A methionine partway along a helix of prefoldin subunit beta lies against aromatic rings of our starting design, an 89-residue minibinder with two long helices. That methionine belongs to an extended helical site where hydrophobic patches alternate with glutamines and charged residues. Every structure and binding effect here is a computed prediction and may be mistaken.

Target sequence: MAENEEIQKEIIRLQNFERQMQAVMMQKQQIQVQLGEIGLALEELGKANEEEEVYKTIGNVMIKSSAKDAKSELEEKKTLMEGRMKTLEEQEGKLRGELQRLQKKLQEEMGSSDEAS

Starting binder sequence: SRKLLFWLLFKYFLERLAQQFEQLLTIFELMIRIKRKADEDGDEEDDEDGERYKKRFDRGLEQFIDYLAWFVRTLEFLINLFKYAAKNA

Folding the sequences together gives this model.
């Protein structure tokens, strides 16, 4: 009776951690794609003349810019996104540790119940 | 009460499964879009450019595989919980 309620509470905690992990992995995915696109754009801008005109999108609007200014903005954005990714990787590692600990605890409690019977 | 626990766990499992598959498809679609854009804008066969696009695709694929492995491990855990709950019903 009390063991089943305790196990039920631990399962709810596990589901909470899994939900948090899902959110972190989704955010990591979005940043990984943005970093890939930034890297591709920086490669093309490195080949272009610095005075070459380029367009950037802000919402629904395209704004005229230079290749030099676009490169500078993309480098700054890249640094920001890399910092964000590092924070998400730290959060992911912490959540994985908590998930593994909780799963091991539940498996031991379930295995202990089997041995007692 | 134990049948209710089974039903709740099964429902949460199915919802998590559908959610995680949707995320996996989103990752795959984004990786394809990056490769398609690279093919349209640049030469894929060049050593440096082709290698950089390949690195981005491979990194995304590694994340996809890691996410799938984590999901399979979660599935195994949930199956063990269902077996435990069935024993004690």
């Amino acid at each position: 009776m009390a063991e089943n309620e305790e196990i039920q509470k631990e399962i709810i905690r596990l589901q909470n951690f899994e939900r948090q992990m899902q959110a972190v992995m989704m955010q990591k995915q979005q940043i990984q794609v943005q970093l890939g696109e930034i890297g591709l754009a920086l490669e093309e801008l490195g080949k272009a003349n610095e005075e070459e005109e380029v367009y950037k999108t802000i919402g629904n609007v395209m704004i005229k810019s230079s290749a030099k200014d676009a490169k500078s903005e993309l480098e700054e954005k890249k640094t920001l996104m890399e910092g964000r990714m590092k924070t998400l990787e730290e959060q992911e590692g912490k959540l994985r540790g908590e998930l593994q600990r909780l799963q091991k605890k539940l498996q031991e409690e379930m295995g202990s119940s089997d041995e007692a019977s | 009460s134990r049948k209710l626990l089974f039903w709740l766990l099964f429902k949460y499992f199915l919802e998590r499964l559908a959610q995680q598959f949707e995320q996996l498809l989103t990752i795959f679609e984004l990786m394809i879009r990056i490769k398609r854009k690279a093919d349209e804008d640049g030469d894929e066969e060049d050593d440096e450019d082709g290698e950089r696009y390949k690195k981005r695709f491979d990194r995304g694929l590694e994340q996809f595989i890691d996410y799938l492995a984590w999901f399979v491990r979660t599935l195994e855990f949930l199956i063990n919980l269902f077996k435990y709950a069935a024993k004690n019903a």

Each trial makes replacements in the baseline, the best binder so far, and is compared with it.

What happens with R33→K + L81→K? The pair is predicted to destabilize the complex, leaving no reliable pose. In the baseline, R33 on the first helix has no steady contact, while L81 on the second rests against target I11 and M110. A charge probably suits that hydrophobic patch poorly, though neither replacement is tested alone.

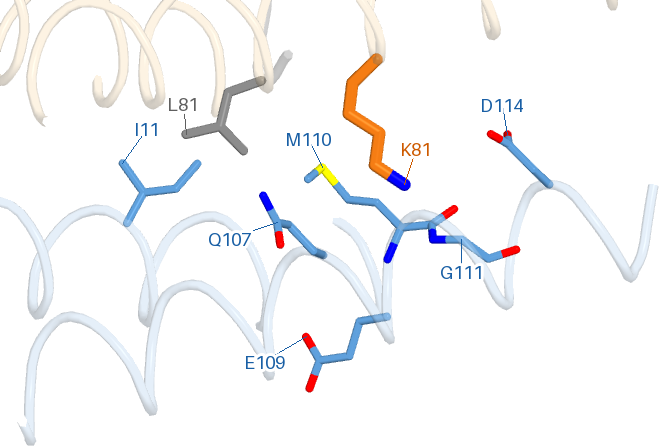
L81→K overlaid on the earlier pose near target I11 and M110, with the old side chain gray, the new one orange and target residues blue. Dashes in these pictures mark polar contacts in a single prediction; the text goes by what most predictions agree on, which may be fewer bonds.

How about R52→K + R56→Q, both on the second helix? Predicted stability is essentially unchanged, so the baseline stays. Lysine keeps arginine's salt bridge to target E43. Glutamine only grazes target G36, where R56 had hydrogen-bonded to the backbone while also lying against target L40. New contacts elsewhere, including binder T26 with target Q29, may compensate.

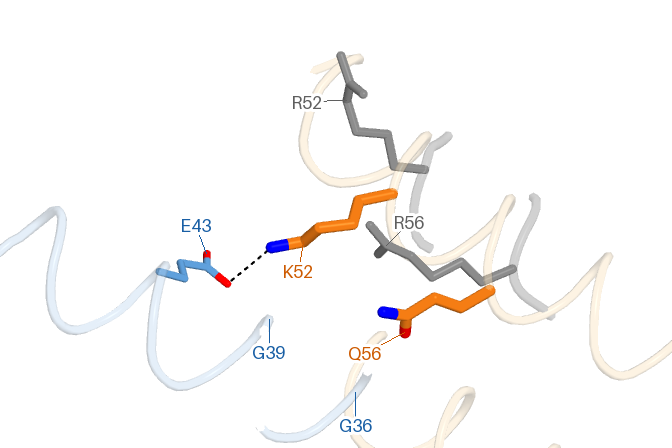
R52→K + R56→Q beside target G36, G39 and E43, with the old binder overlaid on the new pose.

What does W70→L do, midway along the second helix? It is predicted to destabilize the complex. Tryptophan's broad ring covers target M21 and M25, and with leucine no dependable pose emerges. This baseline seems to rely on that hydrophobic cover.

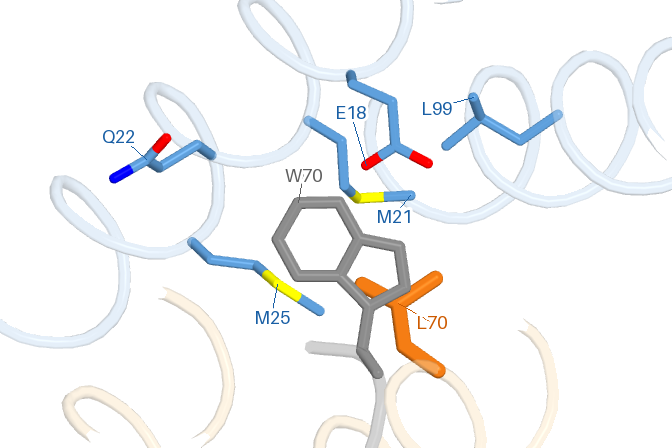
W70→L near target M21 and M25.

And Y67→V + W70→N? Together they are predicted to destabilize the complex, and the binder's placement becomes uncertain. Both original rings lie on target M25, with W70 also reaching target M21. Short valine and polar asparagine plausibly offer those methionines too little nonpolar surface.

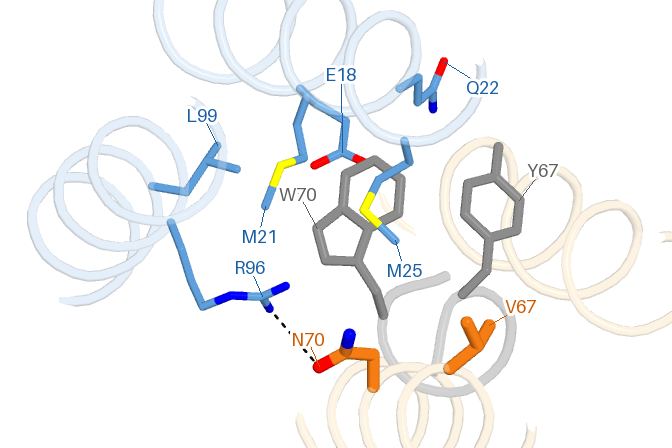
Y67→V + W70→N near target M21 and M25.

Where does W70→M + K87→H lead? The prediction is a less stable complex without a well-defined pose. Flexible methionine replaces the ring on target M21 and M25. Near the second helix's end, mostly neutral histidine replaces a lysine that pairs with target D114. Either could be responsible.

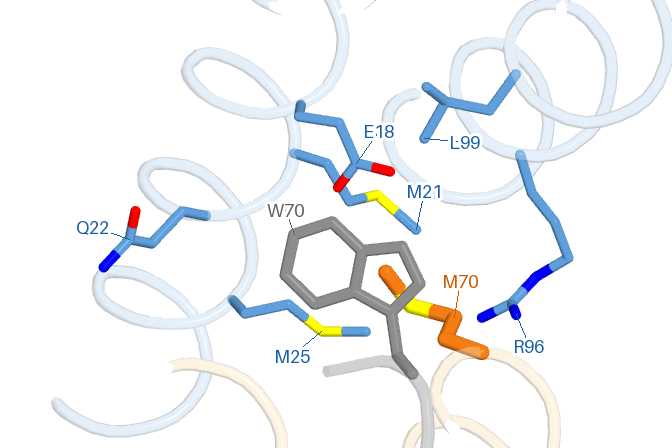
W70→M near target M21, M25 and L99.

What of Y12→F + W70→L? This combination is predicted to stabilize the complex and becomes the baseline. On the first helix, Y12 touched target Q15; F12 extends to target E18 and R19 as well. L70 merely brushes target M21, Q22 and M25. Since W70→L alone fared worse, Y12→F makes the difference in this background. Losing the hydroxyl may let the ring settle along the nonpolar stems of those polar side chains.

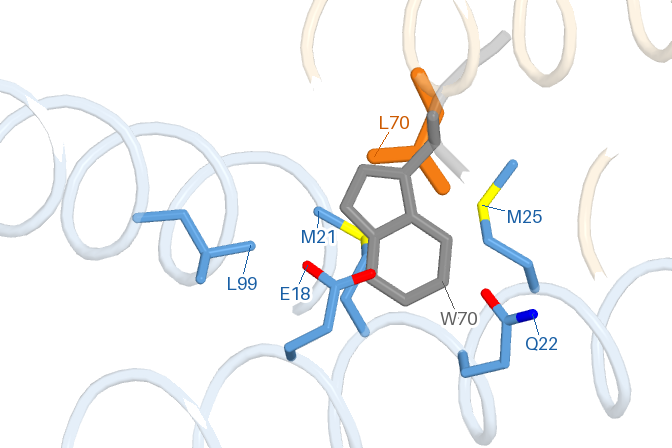
W70→L beside target M21, Q22 and M25.

How does R16→L fare on the first helix? The replacement is predicted to destabilize the complex. Arginine lies against target E18, though close to the like charge of target R19. Leucine touches target E18 and Q22, but binder L9 loses target L14. A positive charge beside E18 may be worth more than relief from repulsion.

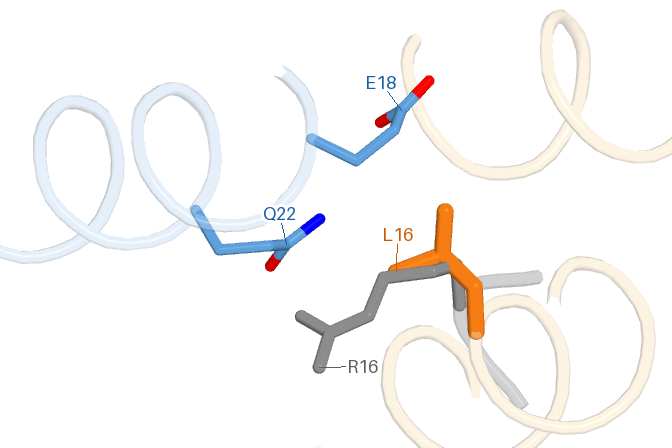
R16→L beside target E18 and Q22.

What follows from R52→M + K87→R? They are predicted to destabilize the complex severely, and no trustworthy pose remains. K87 has no steady contact in this baseline, whereas R52 forms a salt bridge with target E43. Losing that charge is the likelier cause, consistent with the earlier tolerance of lysine, but the effects are not separated.

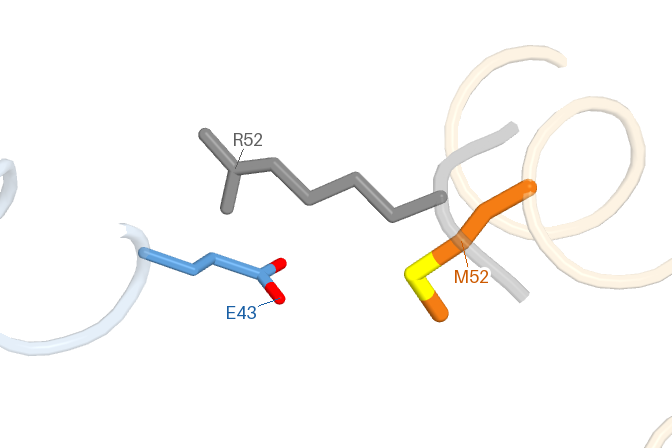
R52→M beside target E43.

What about R56→M? It is predicted to stabilize the complex greatly, and we carry it forward. Arginine by now only skims target L40; methionine settles on target G39. The pose shifts, bringing binder Q23 and T26 onto target Q29 and binder L30 onto target G36. Glycine leaves the helix surface exposed, which may suit a flexible nonpolar side chain better than arginine or glutamine.

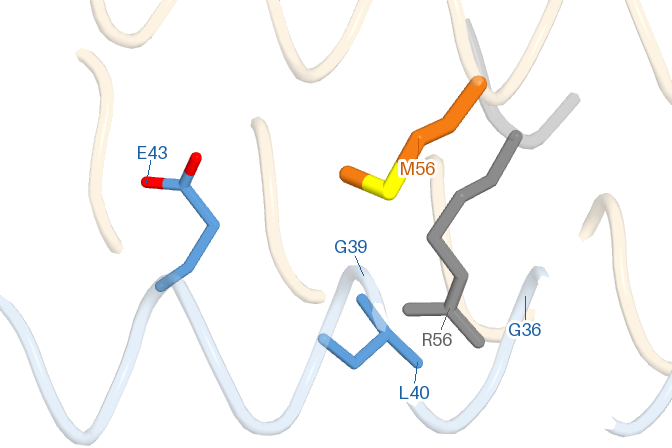
R56→M among target G36, G39, L40 and E43.

What do we get from F6→L + E44→M? A large destabilization of the complex is predicted. F6, early in the first helix, nestles against target I7, L106 and M110, while leucine makes no lasting contact. Binder loop position 44 has no steady partner either way, so the missing ring is the more plausible explanation.

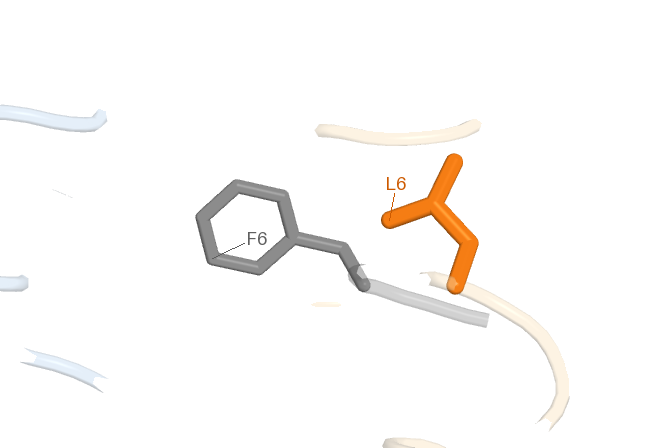
F6→L, with the old binder overlaid on the new pose and no target residue near enough to draw.

How does the first helix take R33→S + D41→K? These replacements are predicted to destabilize the complex sharply. R33 now pairs with target E37 and leans on target L40; serine does neither. D41 forms a salt bridge with target K47, despite nearby target E44, and lysine turns that attraction into repulsion. Both losses could contribute.

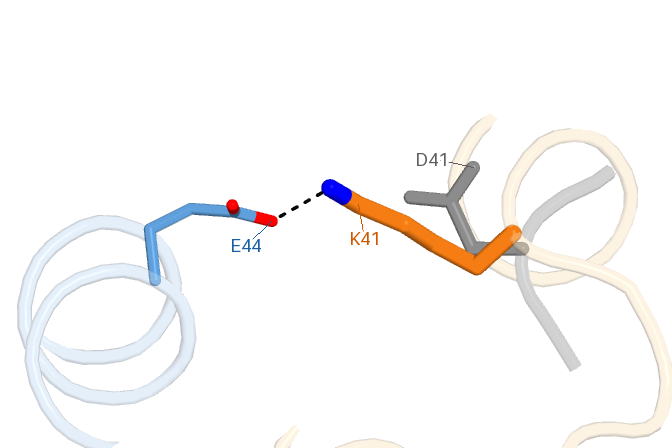
D41→K near target E44, with the old binder overlaid on the new pose.

What does one added hydroxyl do in F77→Y? It is predicted to destabilize the complex markedly. On the second helix, phenylalanine fits against target L14, Q103 and Q107, but tyrosine retains only Q103. Binder F6 also loses target I7 and M110. The hydroxyl may be hard to accommodate here, disturbing the neighbouring packing.

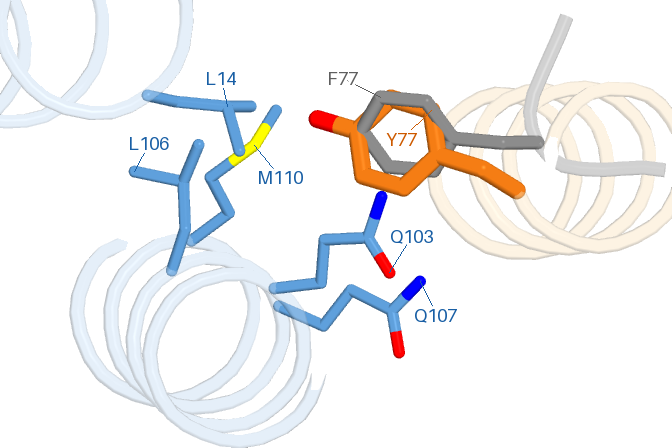
F77→Y among target L14, Q103, L106, Q107 and M110.

And F21→A + A85→L, one on each helix? The pair is predicted to stabilize the complex, giving a new baseline. Neither position steadily touches the target before or after, so direct contacts do not explain the gain. Elsewhere, binder Q23 meets target M25, binder L70 meets target M21, and binder R59 gains a backbone hydrogen bond with target Q32. The helices may sit slightly differently.

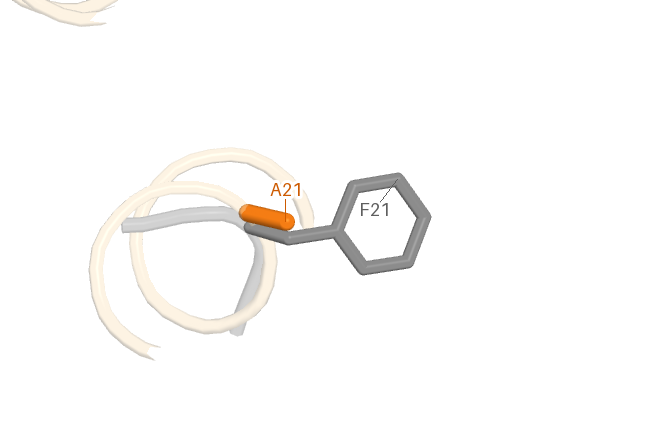
F21→A, with no target residue near enough to draw.

What comes of E51→D + Q63→L on the second helix? The complex is predicted to be destabilized. Position 51 has no steady partner in either form. Leucine preserves Q63's packing on target Q32 but cannot make its hydrogen bond to the backbone of target K28. That loss may matter, as may the broken salt bridge between binder R16 and target E18.

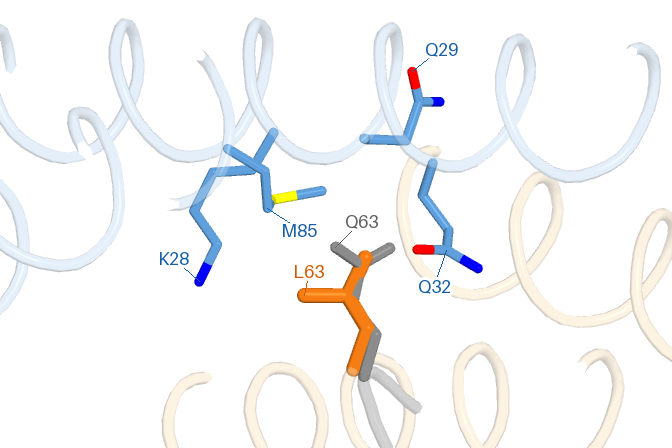
Q63→L near target K28, Q29 and Q32.

What happens with D66→A, on the same helix? It is predicted to destabilize the complex. Neither side chain holds a target contact, so the cause is unclear. An indirect effect is possible, since the contacts just gained by binder Q23, R59 and L70 disappear.

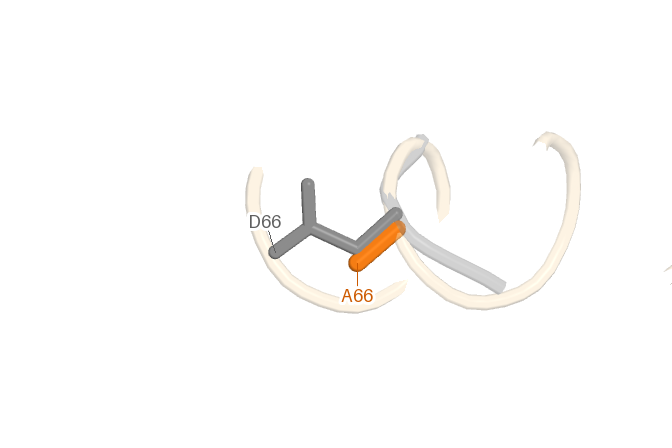
D66→A, with no target residue near enough to draw.

How about N80→K, farther along? The predicted stability hardly moves, and we keep the baseline. Asparagine barely reaches target Q107 and M110, while the longer lysine packs against Q107 and hydrogen-bonds to it. Binder F6 meanwhile loses target I11, perhaps cancelling the gain.

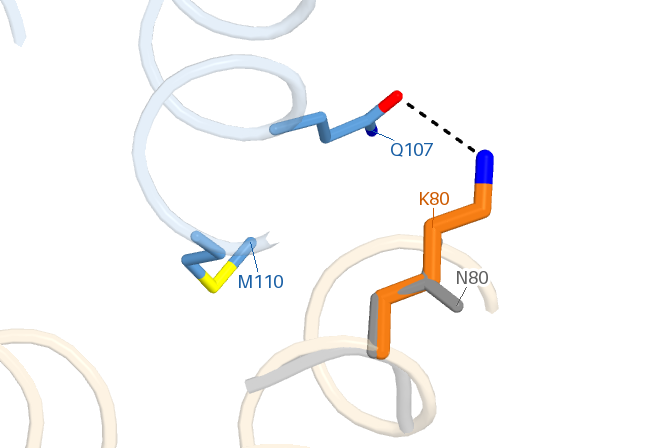
N80→K beside target Q107 and M110.

What is the effect of R16→V + I27→V? They are predicted to destabilize the complex. V16 still touches target E18 and Q22 but lacks arginine's salt bridge to E18. Also on the first helix, V27 loses isoleucine's faint contact with target Q29. The result echoes R16→L, although position 27 may share the cost.

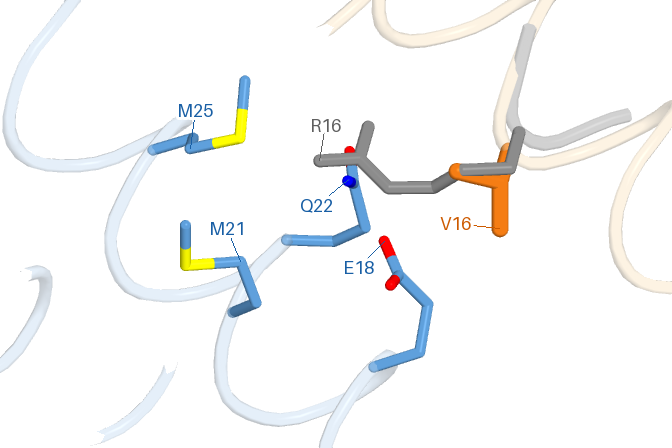
R16→V near target E18, M21, Q22 and M25.

The best design overall is therefore the baseline carrying Y12→F + F21→A + R56→M + W70→L + A85→L. It is predicted to form a far more stable complex than the starting binder, with a confidently modelled interface.

Final binder sequence: SRKLLFWLLFKFFLERLAQQAEQLLTIFELMIRIKRKADEDGDEEDDEDGERYKKMFDRGLEQFIDYLALFVRTLEFLINLFKYLAKNA

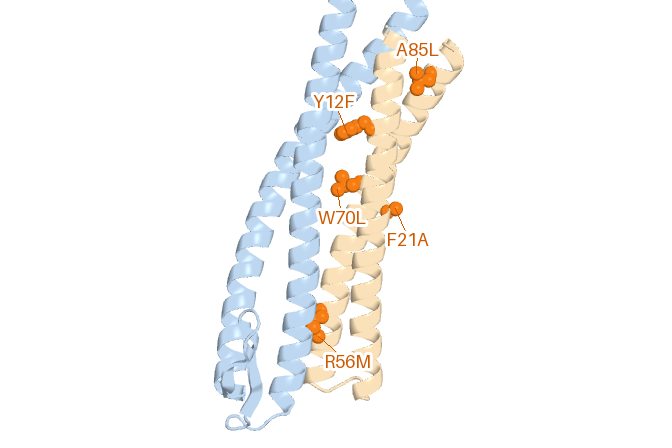
The whole final complex, with the target pale blue, the binder pale orange and side chains that differ from the start as orange spheres.

So what does this target want? The predictions favor hydrophobic cover for its patch of I7, I11, L14, L106 and M110, supplied by binder F6, L9, F77 and L81. They also favor phenylalanine at binder position 12 and methionine at 56, over target G39. Target M21 and M25 are covered by binder Y67 and L70, with leucine at 70 appearing in an improved design only alongside F12.

Among polar contacts, the predictions favor positive side chains at binder positions 16, 33 and 52, facing target E18, E37 and E43. They also support keeping binder D41 opposite target K47 and binder Q63 at the backbone of target K28, though much of this evidence comes from paired replacements.

Designs fare worse with a hydroxyl at binder position 77, a smaller side chain at 6, a charge at 81, or those salt bridges removed. Even binder D66, without a steady target contact, is predicted to be better left in place.